# Redesigning a minibinder against a glycosyl hydrolase family 31 domain protein

Our target is a glycosyl hydrolase family 31 C-terminal domain-containing protein from Actinomycetes.

Target sequence: MTGGPNEVWSYGEEAYGILQDHLLLRERLRPYLTQLSEDAHRTGAPPMRPLLFDFPDDEHAWTVDDQFLLGPDLLVAPVYEAGARTRRVYLPSGARWLDPATGRVTEGGTTLEADAPLERVPVFVREGADIAPLLH

Starting binder sequence: MDELIEALRELLANADNLSDDEAFVVAWLMNSAIMRAAADDPEVADLLRRAERAFRRHQRRMMRRYRRRYRRRRR

Here is the predicted structure of the unmutated complex.
Amino acid sequence: MTGGPNEVWSYGEEAYGILQDHLLLRERLRPYLTQLSEDAHRTGAPPMRPLLFDFPDDEHAWTVDDQFLLGPDLLVAPVYEAGARTRRVYLPSGARWLDPATGRVTEGGTTLEADAPLERVPVFVREGADIAPLLH
Amino acid sequence: MDELIEALRELLANADNLSDDEAFVVAWLMNSAIMRAAADDPEVADLLRRAERAFRRHQRRMMRRYRRRYRRRRR
Repeated sequence: MTGGPNEVWSYGEEAYGILQDHLLLRERLRPYLTQLSEDAHRTGAPPMRPLLFDFPDDEHAWTVDDQFLLGPDLLVAPVYEAGARTRRVYLPSGARWLDPATGRVTEGGTTLEADAPLERVPVFVREGADIAPLLH
Repeated sequence: MDELIEALRELLANADNLSDDEAFVVAWLMNSAIMRAAADDPEVADLLRRAERAFRRHQRRMMRRYRRRYRRRRR
């Protein structure tokens, strides 16, 4: 493989480092990420997965291909449009979602316009998740 | 910057067959502040569009797989 990942895990570790920096966490997402890796090994549940994986009863979630879940509790909405500083983010129904940047909690089943400054990727945390206090 | 561009370019050389970990890295590299700030450069803008297509293709592959499995379980 030409210049690709020499080891899949080493690329995954680098990407995790970028995620930690963008979420401004001193507390480790590392235990959560470790748990996701263990779950993937044990059950085959991929750490990064479509919204429908954890929200199969939400019909809209079945159509969203430009957002993903990192585990069951962390929703990630990459910015694809050049020059954009906001993006529309769909939040699945069946949960409430915390925006760590603002502290605002939003009921799922809605789409909102999220701020997307250059220094961070829009992310939302499932309310009540063990990682939510780590992001605030 | 040249290292980030080269890394993303290398990952996208196999864009149709990204692994889960590779797709994750593509998503985060394309969203780095450096890459986003350089999006006025046509070469970077093109690379970001290619990254978006590759990532969303990977996502759609996963979605199709889980849609089929979920439908079988709902019977």

Every structure we discuss is predicted, and every verdict on binding is computed from those structures rather than measured.

## Round 1: N31→D

We begin on the binder's second helix with N31→D. The asparagine rests against target P78, V79 and V121 and hydrogen-bonds to the V79 backbone.

Once this substitution is introduced, the binder is predicted to become weaker, so the starting sequence remains our working design. Aspartate finds no lasting contact. It is nearly the same size, but it is charged and cannot donate a hydrogen bond, which probably suits this nonpolar patch poorly.

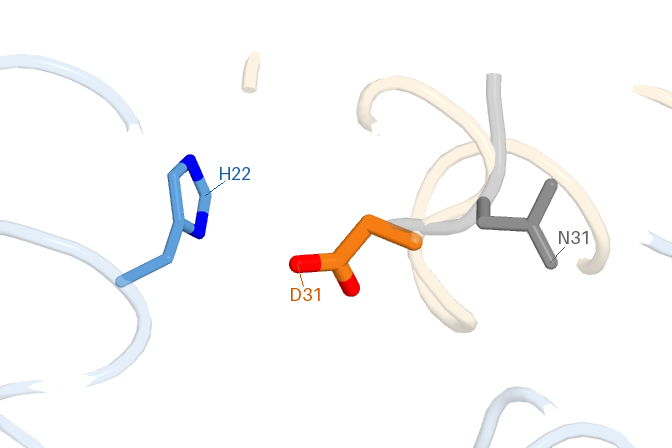
Binder N31→D near target H22, with the old binder laid onto the new pose, the old side chain gray, the new one orange and the target residue blue. Only one of the repeated predictions is pictured each time, with dashes for its possible hydrogen bonds; the text counts only contacts that most of the models share.

## Round 2: F24→W and R56→N

Now take F24→W together with R56→N. Binder F24, on helix 2, nestles among target A15, Y16, M48, F68 and L70. Binder R56, on helix 4, forms a salt bridge with target D65 and touches D66.

The prediction is a far looser binder than the working design, which we keep. Tryptophan contacts just target P47 and M48, and asparagine loses the salt bridge. The larger ring may not fit the hydrophobic pocket, but we cannot divide the blame.

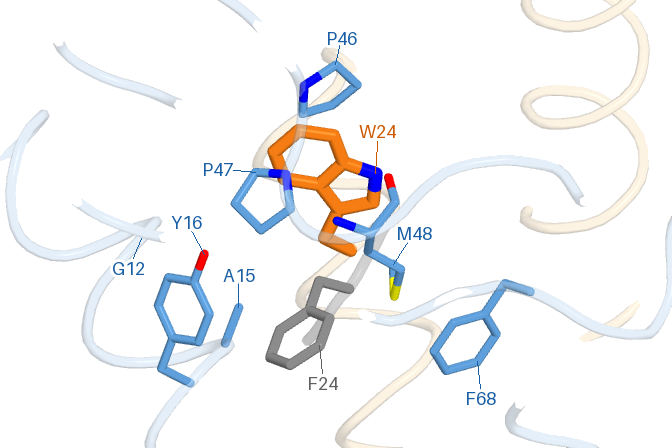
Binder F24→W among target residues including A15, Y16, P47, M48 and F68.

## Round 3: A37→S and R56→G

Next come A37→S and R56→G. Binder A37, on helix 3, only grazes target L118, while binder R56 pairs with target D65.

This variant shows reduced predicted binding and is set aside. Serine grazes L118 much as alanine does, and glycine hardly reaches D65. The missing salt bridge is a plausible cause, as is glycine's tendency to loosen helices, though neither substitution is tested alone.

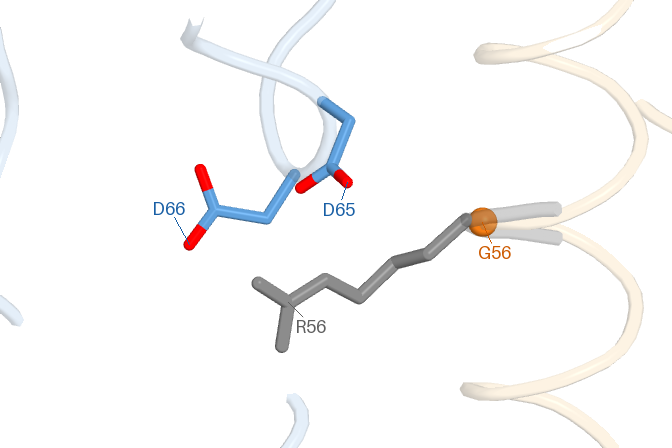
Binder R56→G beside target D65 and D66.

## Round 4: N31→R

With N31→R, we return to the binder asparagine that hydrogen-bonds to the backbone of target V79.

Modelled binding under this substitution is impaired, so asparagine stays. Arginine makes backbone hydrogen bonds to target A116, P117, L118 and R120, which sounds attractive. But the pose shifts, and binder R36 loses its hold on target V79 and A84. The new arginine seems to compete for a loop that R36 already serves.

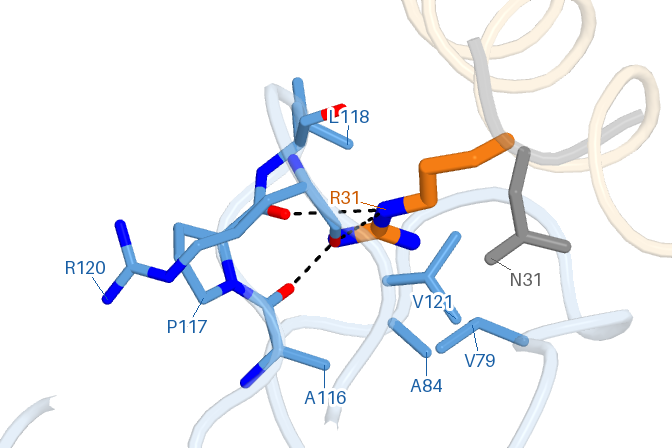
Binder N31→R with target V79, A84, A116, P117, L118, R120 and V121.

## Round 5: A37→R

Consider A37→R, which puts a long, charged side chain where the binder's alanine brushes target L118.

Once arginine is in place, we get a weaker binder in the prediction, and we keep alanine. The arginine finds no stable partner, and neighboring binder R36 again loses its contact with target V79 and its hydrogen bond to A84. The cost may therefore be indirect.

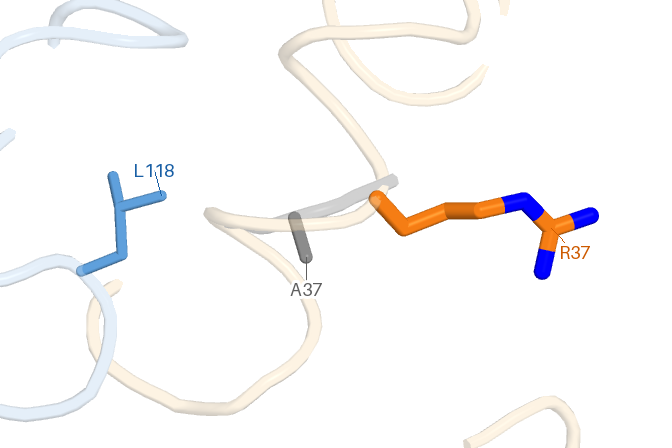
Binder A37→R beside target L118.

## Round 6: A39→L

A39→L takes us into a binder loop, where alanine lies against target A82.

The computed result is likely looser binding than the working design offers, so leucine is dropped. It touches the same A82 and gains no other partner. The contacts do not explain this one.

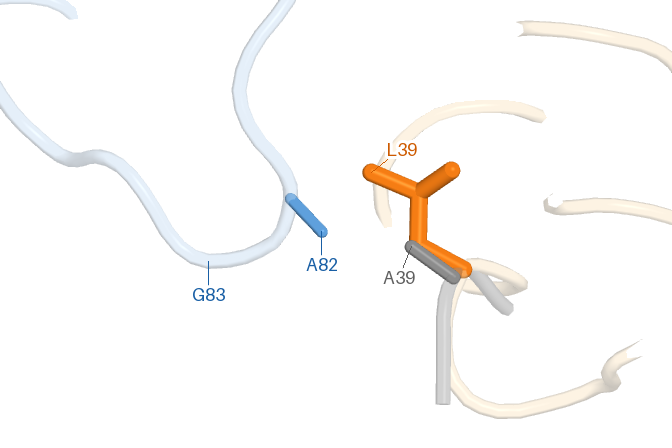
Binder A39→L beside target A82 and G83.

## Round 7: Q59→M

On binder helix 4, we have Q59→M. Glutamine leans on target D65 and hydrogen-bonds to the backbone of target Q67.

The methionine variant shows improved predicted binding and becomes the working design. It gives up the hydrogen bond but keeps D65 and reaches target M48, P50 and F68. Binder M62 also picks up M48. A flexible, nonpolar side chain apparently gains more by covering this hydrophobic patch than glutamine gains from its bond.

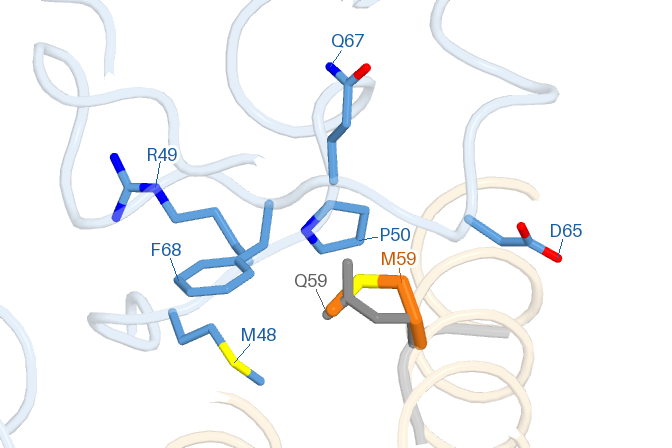
Binder Q59→M among target M48, R49, P50, D65, Q67 and F68.

## Round 8: A37→G and Y70→F

Here A37→G accompanies Y70→F. Binder A37 skims target L118. Binder Y70, late in helix 4, sits against target P56 and W62 and hydrogen-bonds to D57.

Under this pair, predicted binding is impaired, and neither is retained. Phenylalanine loses the hydrogen bond while adding target L52 and F53. Glycine has no lasting contact, the pose shifts, and binder A33 and R36 lose target L118 and V79, respectively. A disturbed helix 3 could be responsible, but the two effects are entangled.

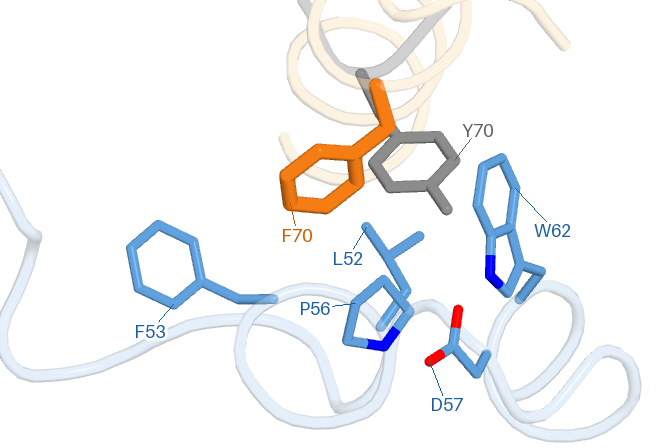
Binder Y70→F with target L52, F53, P56, D57 and W62.

## Round 9: L11→P

L11→P lies in binder helix 1, where leucine currently touches target W9.

With proline introduced, the binder is expected to become weaker, so leucine remains. Proline only brushes target Y11, and binder M59 and M62 both lose target M48. Proline lacks the backbone hydrogen a helix needs, so a local distortion may be spreading to the interface.

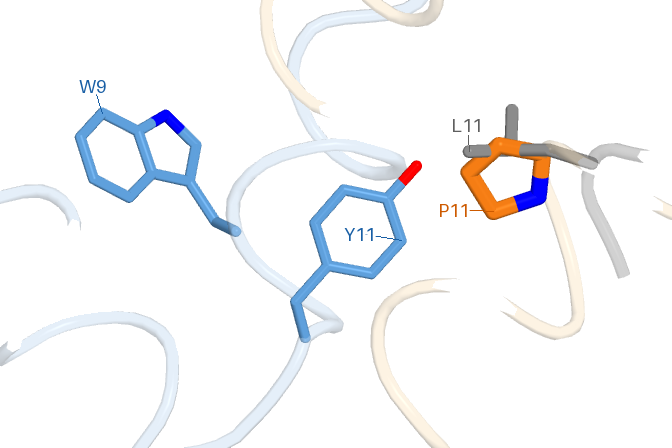
Binder L11→P near target W9 and Y11.

## Round 10: W28→L and M35→L

Let's look at W28→L with M35→L. Binder W28, on helix 2, contacts target I18 and L19. Binder M35, on helix 3, has no regular partner on the target.

The model suggests a tighter binder than the working design, and both substitutions are carried forward. L28 keeps I18 and L19, L35 still has no partner, and binder V25 gains target A15. Perhaps the smaller residue at 28 lets the helices settle together, although we cannot credit either change alone.

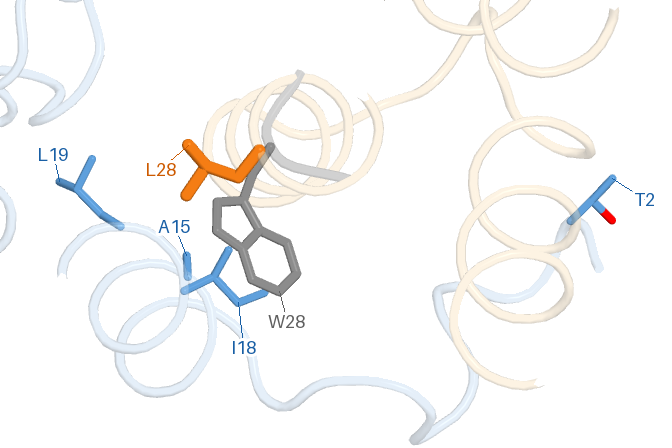
Binder W28→L with target T2, A15, I18 and L19.

## Round 11: L4→E and A27→G

This round combines L4→E and A27→G. Binder L4, on helix 1, makes no consistent target contact, and binder A27, on helix 2, lightly touches target F68 and P78.

The variant shows reduced binding in the prediction and is discarded. Glutamate finds no partner, and glycine grazes only P78. Nearby binder residues actually gain contacts, so the interface offers little explanation. Either substitution might destabilize the binder's own fold.

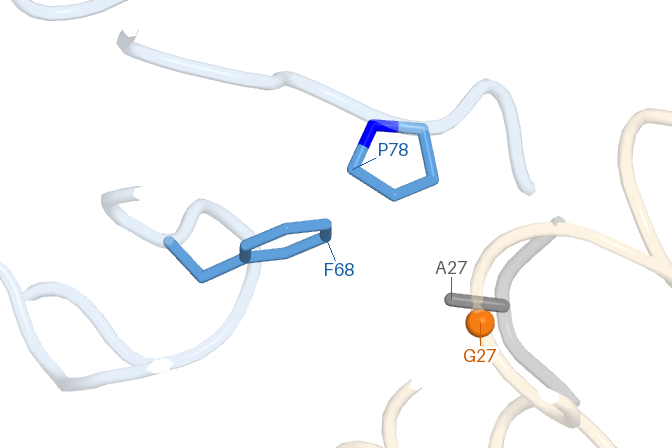
Binder A27→G beside target F68 and P78.

## Round 12: S32→T

S32→T adds a methyl group in the loop between binder helices 2 and 3, where serine just reaches target H22.

Predicted binding is essentially preserved, and the working design stands. Threonine makes no persistent contact, which suggests that the glancing touch on H22 contributes little.

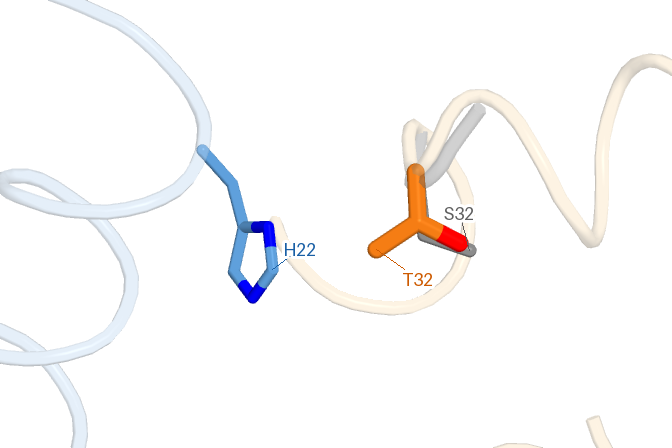
Binder S32→T near target H22.

## Round 13: M59→Q

M59→Q restores the binder's original residue at a position where methionine now contacts target M48, P50 and D65.

Once glutamine returns, the modelled binder becomes weaker, so methionine stays. Glutamine touches P50 and D65 and recovers its hydrogen bond to target Q67, yet both it and binder M62 lose M48. Having seen the swap in both directions, we can reasonably infer that covering M48 outweighs that bond.

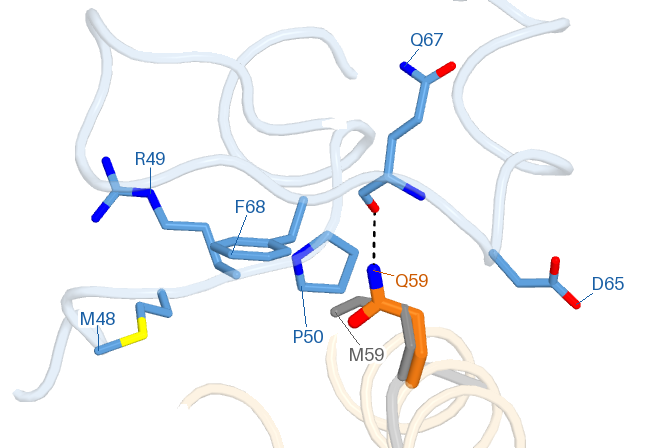
Binder M59→Q among target M48, R49, P50, D65, Q67 and F68.

## Round 14: L29→T and Y70→R

Now we have L29→T and Y70→R. Binder L29, on helix 2, grazes target I18, while binder Y70 contacts target P56, W62 and D57.

The prediction puts this binder about on par with the working design, which goes unchanged. Threonine settles against I18. Arginine keeps W62 and exchanges tyrosine's other contacts for a salt bridge with target E59. This may be an even trade, or the two substitutions may offset each other.

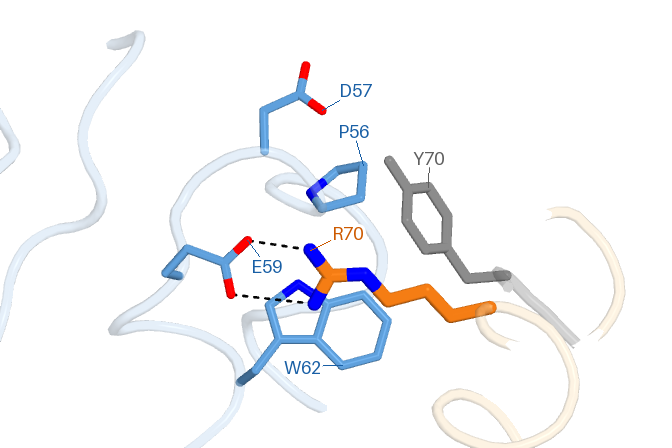
Binder Y70→R with target P56, D57, E59 and W62.

## Round 15: F55→M and Y70→N

F55→M and Y70→N both replace rings on binder helix 4. F55 lies against target M48, F68 and Y80, and Y70 spans target P56, D57 and W62.

This variant shows reduced computed binding, so both rings stay. Methionine retains only Y80, asparagine retains only W62, and binder M59 loses target M48. Since position 70 appears to tolerate arginine, the lost phenylalanine is a reasonable suspect, though asparagine may also cost something.

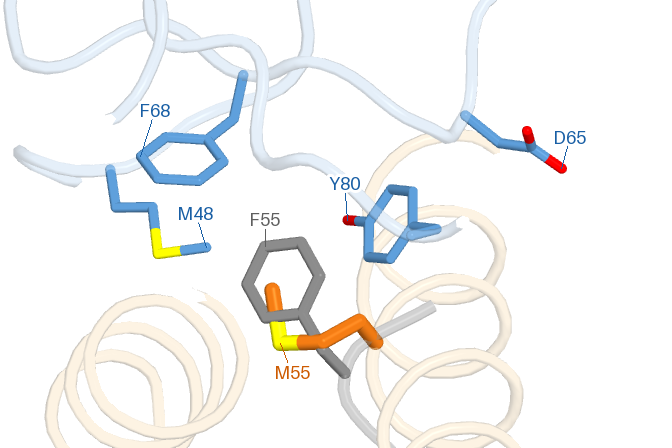
Binder F55→M with target M48, D65, F68 and Y80.

## Round 16: R71→G

R71→G removes a side chain from binder helix 4 that has no sustained contact with the target.

Binding under this substitution is predicted to be roughly preserved, and we keep the working design. Glycine just brushes target W62, while binder Y70 gains target L52 and loses its hydrogen bond to D57. That bond may be replaceable.

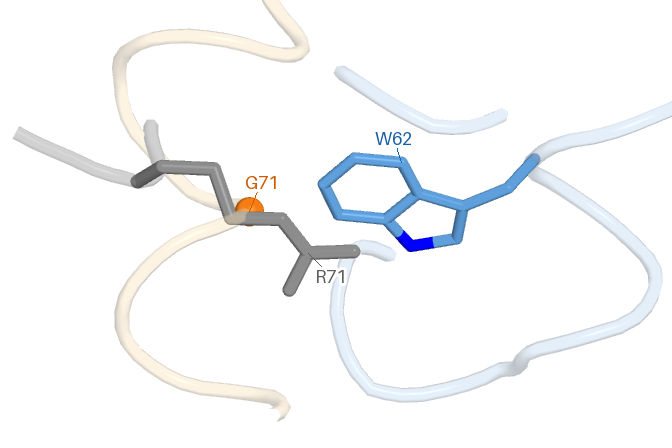
Binder R71→G near target W62.

## What this target wants from a binder

The best design overall carries Q59→M, W28→L and M35→L. It is predicted to bind better than the starting design, and its interface is modelled with confidence.

Final sequence: MDELIEALRELLANADNLSDDEAFVVALLMNSAILRAAADDPEVADLLRRAERAFRRHMRRMMRRYRRRYRRRRR

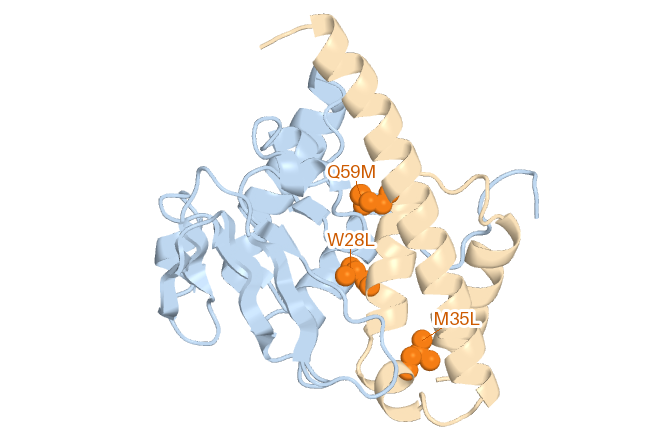
The final complex, with the target pale blue, the binder pale orange and the side chains that differ from the start as orange spheres.

The predictions favor well-fitted hydrophobic side chains around target M48 and F68: phenylalanine at binder positions 24 and 55, and methionine at 59, supported by M62. Position 59 gives the clearest evidence, because the phenylalanines change only in paired rounds. At binder position 28, leucine appears sufficient to cover target I18 and L19.

Around that center, they favor precisely placed polar groups. Binder N31 and R36 hydrogen-bond to the backbone of target loops, and binder R56 and R60 offer positive charge to target D65. Binder M63, Y66 and R67 extend the interface along helix 4, although they, like R36, R60 and M62, are never varied. Binder positions 32 and 71 look more forgiving, as perhaps do 29 and 70.

Finally, the predictions argue against a charged residue at binder position 31, extra bulk at 37 or 39, and proline in helix 1. More tentatively, they disfavor tryptophan at 24, losing the charge at 56, and glycine at helical positions 27 and 37. When you gain a contact, check what the neighboring residues give up for it.